Q: What is the target, and where does the binder sit?

A: It is an HD domain-containing protein from Nitrososphaerota, possibly just one domain of it. A 79-residue minibinder lies across several of its helices and neighbouring loops. All structures and outcomes here are computer predictions, with nothing measured.

Q: The target sequence is: MDKIRQAHDVMKSSHEGQFRDDKVTPYWTHPETVVKTLKLLGVTDHDIICAGYLHDVLEDTEYTSDKIQENFGDRVLSIVNELTFDDDITDEQYWEGCQSMSTDAKWVKVADILTNLGDSGDKSSHFITKRVEALKRLLCDLELYHTK

The starting binder is: QLIDFSNMSNKEIAELLKKDDDAFEQYIKFLVKNGNSKVSIDDLPEDEEELEELLENHEPLSVQVFIVIYFRIFLRLAR

Structure prediction before any mutation:
């Protein structure tokens, strides 16, 4: 079984029974949309795609870092770890965290932010502003958006 | 300071965003509020000519769709 298909299967099984904030949409549709976005942005690296599928499994499920290492390797685990933030950080800590992560993780974070903003109709102004600032910083770091 | 995007094509907006940081934040917030869900990421073509046709549309795209197209069309090195 190829690594990408395995990551997709692990993601769906690990998030089984979980829902988005609307309580109707299965949670697994979120990392699936993140990976679709990554591919549309031109990302083809298998480890980055696996990390996109798995980016919330450590935070939100019983799937363990040891299992990520065993099944997907150290690079995938490293990317997923970089994407797992503590609950009690400030906005500035969040932005600095985004800027300090590897290029691999930054791609996943861009796709994650875009997916969250696309599904943000009932989110607060703070939720939106925090993610727009993160997006600006990440795009600048990836040399895809230049400030004067 | 507030930019009126309502009479701009998606392509004109993309060119503005390359030059103006304040425009980027304003436009992304505008798309979150006003973005059109008729074009889904599931329906985006891989072909750049078809993506450019979506940019010629004056209806606002969803934030996700717009940024994907922006990266593909204006950031050739991303492919």

How do they meet?

A: The binder's helix 2 runs along target I128, T129, V132 and K136. Its helix 4 faces target L40, L41, L114 and L139, and its loop residue D42 forms a salt bridge with target K36.

Q: What does K19E+F24A+E25L do to the binder?

A: Predicted affinity falls, and the model cannot place the binder with confidence. K19 only grazed the target and E25 touched its V132, but F24 lay against target L135, K136, L139 and Y145. Removing that ring is a plausible cause, though the edits are not separated.

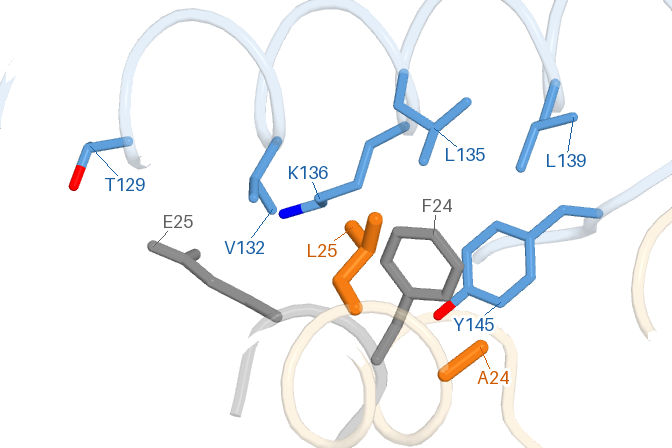
F24A and E25L laid onto the earlier pose near target V132, L135, K136 and Y145, with old side chains gray, new ones orange and target residues blue. The close-ups each come from a single predicted structure, whose polar contacts are dashed; some don't hold up in repeat predictions, and the text doesn't count them.

Q: And F71I, in helix 4?

A: Computed binding goes up sharply, making this the best design so far. Isoleucine keeps the contacts with target L41 and L139 and trades L144 for W107. The smaller, branched side chain may fit this hydrophobic patch better, even though binder Q64 loses its hydrogen bonds to target T37 and T115.

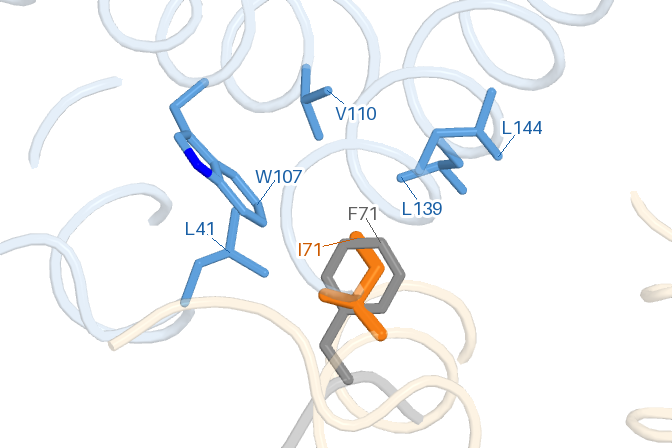
F71I among target L41, W107, L139 and L144.

Q: Building on that, what about L17F in helix 1?

A: The modelled interaction gets weaker. Leucine had no steady contact, and the ring only brushes target Y145. Binder Q64 regains its hydrogen bonds, but V32 and I71 lose touch with target L117 and W107 respectively, which may be the cost.

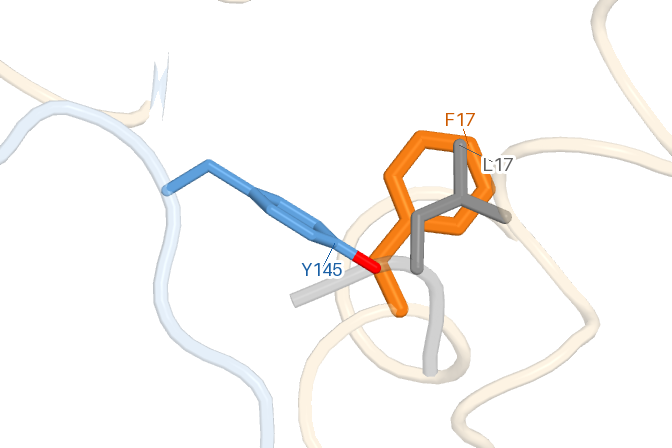
L17F beside target Y145.

Q: How does E25D+H58F+I71F fare?

A: Predicted affinity drops. D25 gives up target V132 for a salt bridge with K136, close to the like-charged E133, and binder K29 loses target T129. Loop position 58 stays out of contact. F71 touches the same residues as isoleucine, but restoring it undoes a favorable edit and may contribute.

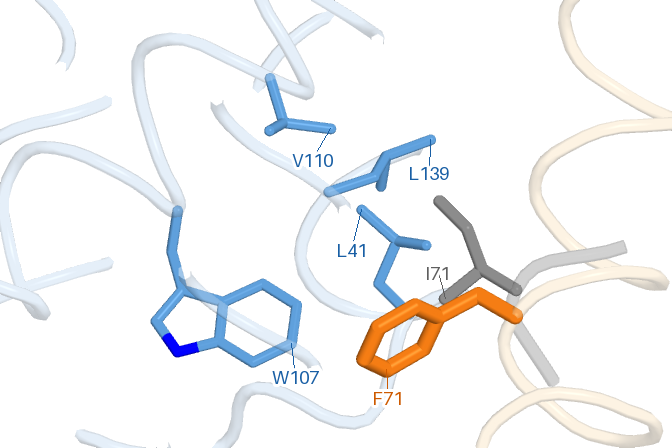
I71F with target L41, W107 and L139.

Q: What happens with Q64W+L75K, both in helix 4?

A: Computed binding goes down steeply. W64 keeps target L114, leaves G118 and reaches T37 and L40. K75 leaves target L139 for W107 and L144, hydrogen-bonding to the L41 backbone. The binder shifts, perhaps to accommodate the bulky ring or the charge among hydrophobic residues.

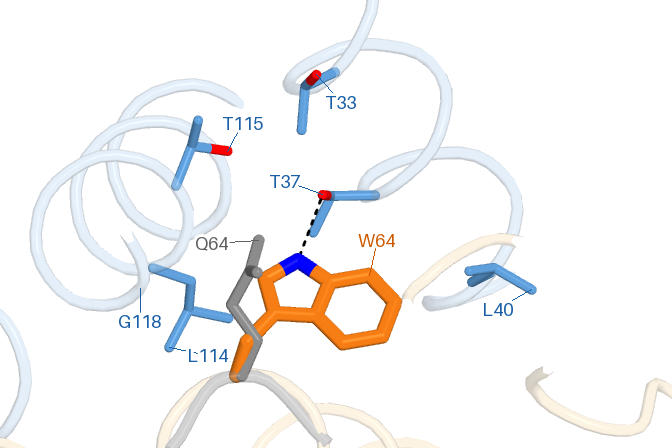
Q64W near target T37, L40, L114 and G118.

Q: And L17F+E25D?

A: The modelled interaction weakens. F17 grazes target T147, while D25 pairs with target K136 near E133, and binder K29 loses its hydrogen bond to target T129. L17F was unfavorable alone, so the aspartate need not be responsible.

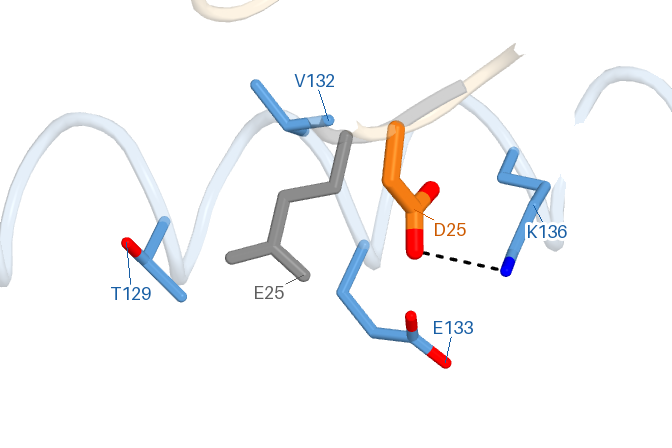
E25D near target V132, E133 and K136.

Q: What about I71R+L77Q?

A: Predicted affinity falls a long way. R71 hydrogen-bonds to the backbone of target L41 but loses W107 and L139. Q77 gives up leucine's contacts with target W107, L142, E143 and H146, and the binder shifts. Polar side chains seem poorly suited to this largely hydrophobic surface.

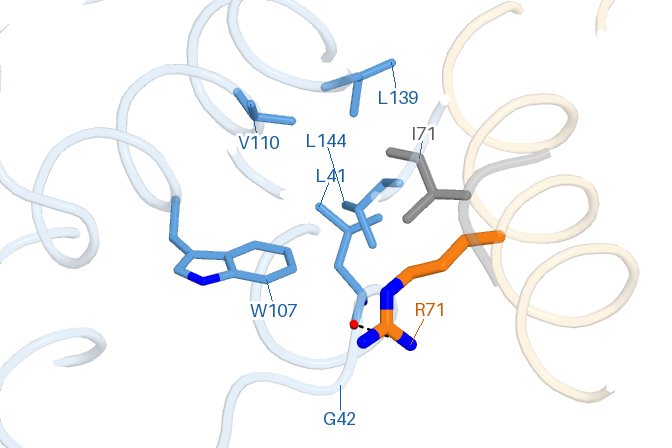
I71R among target L41, W107, L139 and L144.

Q: How does L17Q do?

A: Computed binding goes down markedly. Position 17 gains a backbone hydrogen bond to target Y145, but the binder moves, and both I71 and L77 lose target W107. Leucine may help hold the binder's own shape, although the contacts cannot establish that.

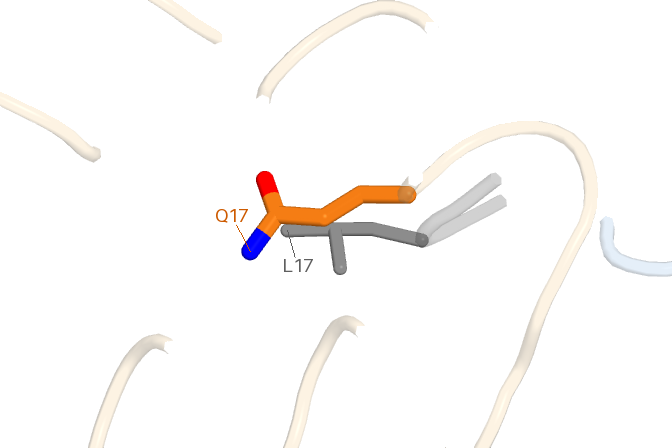
L17Q, with no target residue close enough to be drawn.

Q: And K29H, in helix 2?

A: Predicted affinity is about the same, so the edit is not kept. Histidine loses lysine's hydrogen bond to target T129 but rests against I128, T129 and V132, apparently an even trade.

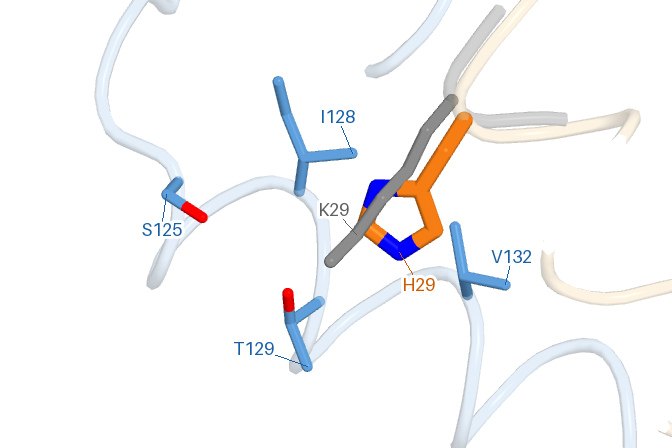
K29H beside target I128, T129 and V132.

Q: What does Y70M+L77K+A78M do?

A: The modelled interaction gets weaker. M70 loses a faint contact with target L139, K77 loses all of leucine's contacts, and M78 leaves target W107 to skim H146. The binder shifts and I71 loses target W107 and L139, so poorer hydrophobic packing is a likely cause.

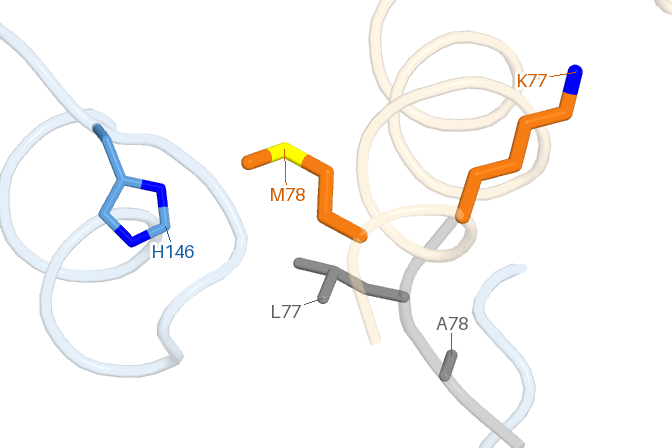
L77K and A78M near target H146, with the old binder laid onto the new pose.

Q: And E46D+S62N+Y70F?

A: Predicted affinity rises, and this becomes the best design so far. Loop position 46 stays out of contact, N62 just reaches target G118, and position 70 grazes target Y145 instead of L139. The binder shifts: L17 and F24 engage target Y145, and E25 pairs with target K136, although I71 leaves target W107. The new placement may explain the gain, but no single edit can be credited.

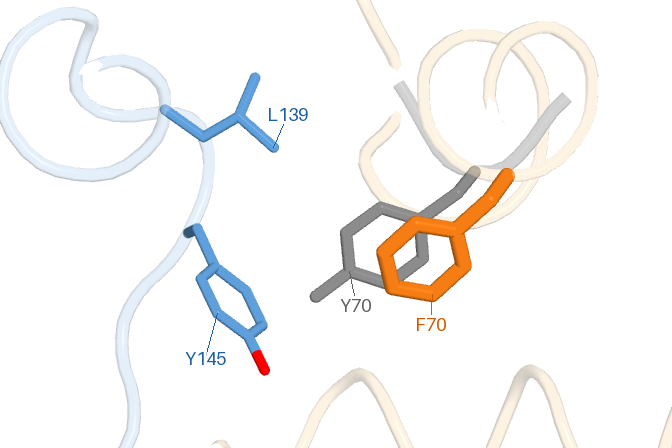
Y70F near target L139 and Y145.

Q: From there, what about D20P+D21L, at the start of helix 2?

A: Computed binding goes down sharply. Position 20 has little contact either way, but L21 loses aspartate's salt bridge with target K136 and its contacts with Y145 and T147. That loss probably matters, and proline may also distort the backbone.

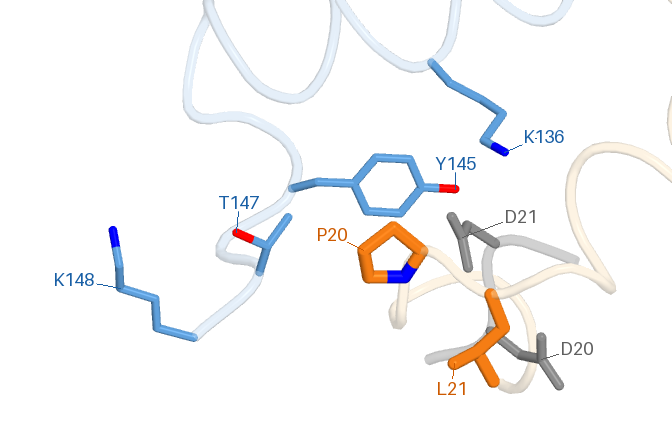
D20P and D21L near target K136, Y145 and T147.

Q: How does L17F+I71F+L77S fare?

A: The modelled interaction becomes much weaker. F17 lies against target Y145, and F71 trades target L139 for W107 and L144. S77 loses leucine's contacts with target L41, W107 and L144. That loss may add to the cost of two phenylalanines, each already disfavored in single edits.

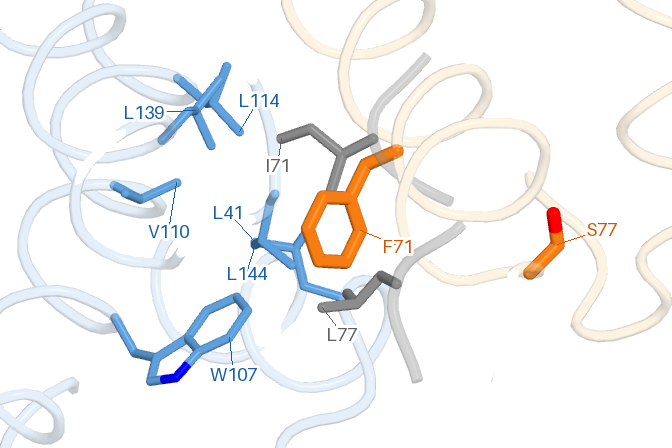
I71F and L77S near target L41, W107, L139 and L144.

Q: What about E25D alone?

A: Computed binding is essentially unchanged, and E25 stays. Aspartate keeps the salt bridge with target K136, losing both the V132 contact and the closeness to like-charged E133. These effects may cancel.

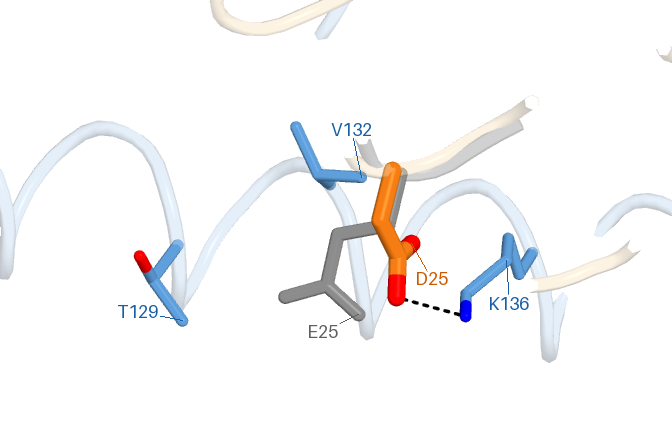
E25D near target V132 and K136.

Q: And K29L+V63P+I71F?

A: Predicted affinity falls. L29 loses the hydrogen bond to target T129 but adds I128. P63 still touches target L117, and F71 still touches target L41 and L139. Elsewhere, binder I67 loses target L135. The ring's bulk or proline's rigidity could be responsible.

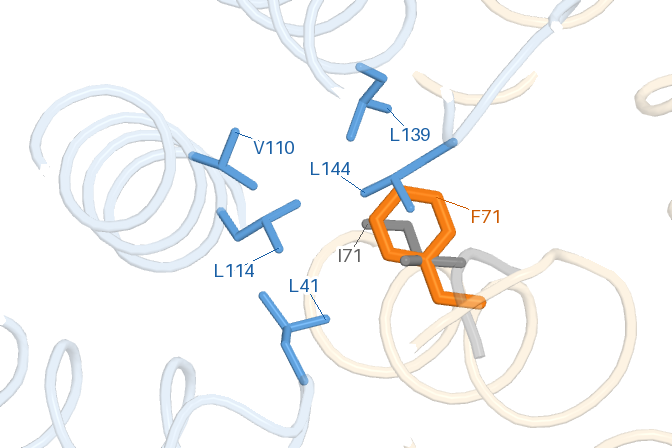
I71F among target L41, L114 and L139.

Q: What does K29Y+D42E+F70L do?

A: Computed binding goes down. Y29 moves its hydrogen bond from target T129 to S125, and L70 loses a light touch on target Y145. E42 keeps its charge but loses the salt bridge with target K36, while binder I67 loses target L135. Those losses may outweigh tyrosine's new contacts.

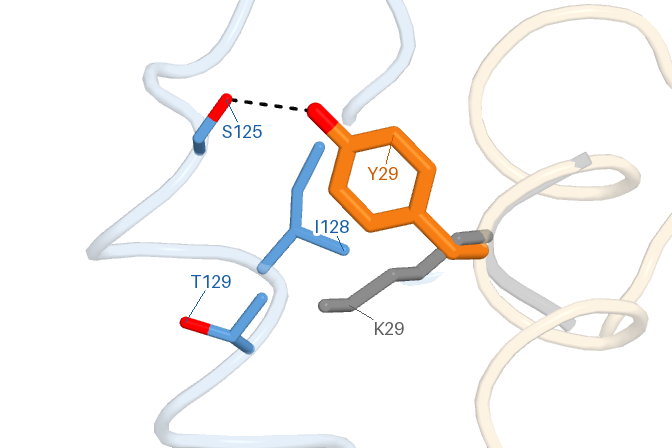
K29Y beside target S125, I128 and T129.

Q: And E25D+I67L?

A: The modelled interaction gets stronger, and both edits are kept. D25 holds the salt bridge with target K136, and L67 touches target L114 and L135 as isoleucine did. Binder V68 gains target L40, and binder K33 hydrogen-bonds to the backbone of target G121. Since E25D alone was neutral on this design, leucine's shape probably helps, alone or in combination.

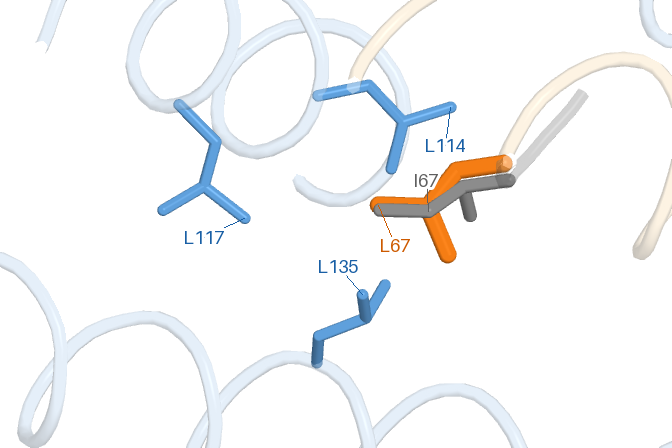
I67L near target L114, L117 and L135.

Q: Which design is best overall?

A: That last variant, carrying E25D+E46D+S62N+I67L+Y70F+F71I. Its predicted affinity is far above the start's, and its interface is modelled with confidence.

Its sequence is: QLIDFSNMSNKEIAELLKKDDDAFDQYIKFLVKNGNSKVSIDDLPDDEEELEELLENHEPLNVQVFLVIFIRIFLRLAR

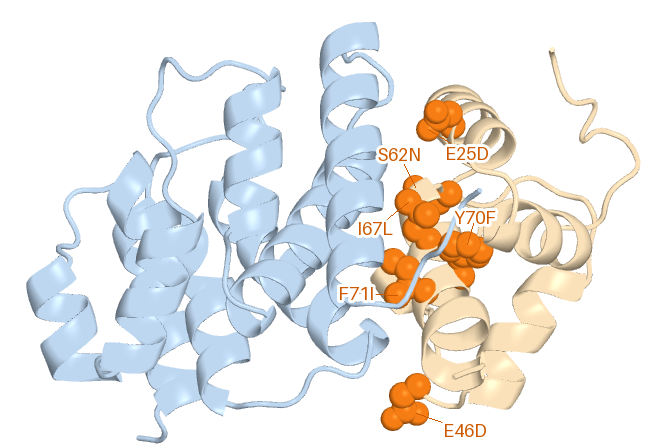
The final complex, with the target pale blue, the binder pale orange and side chains that differ from the start as orange spheres.

Q: What does this target want from a binder?

A: The predictions favor aliphatic side chains on helix 4 against target L41, L114, L135 and L139: isoleucine at binder position 71, most clearly, and probably leucine at 67. On helix 2, they favor keeping F24 against target L135 and Y145, with acids at 21 and 25 facing target K136. Binder D42 pairs with target K36, Q64 hydrogen-bonds to target T37 and T115, and position 29 accepts lysine or histidine.

They disfavor phenylalanine or glutamine in place of binder L17, and phenylalanine at 71. Variants with polar residues at 71, 75 or 77, tryptophan at 64, or proline at 20 or 63 also have lower predicted affinity, though those edits always came with others.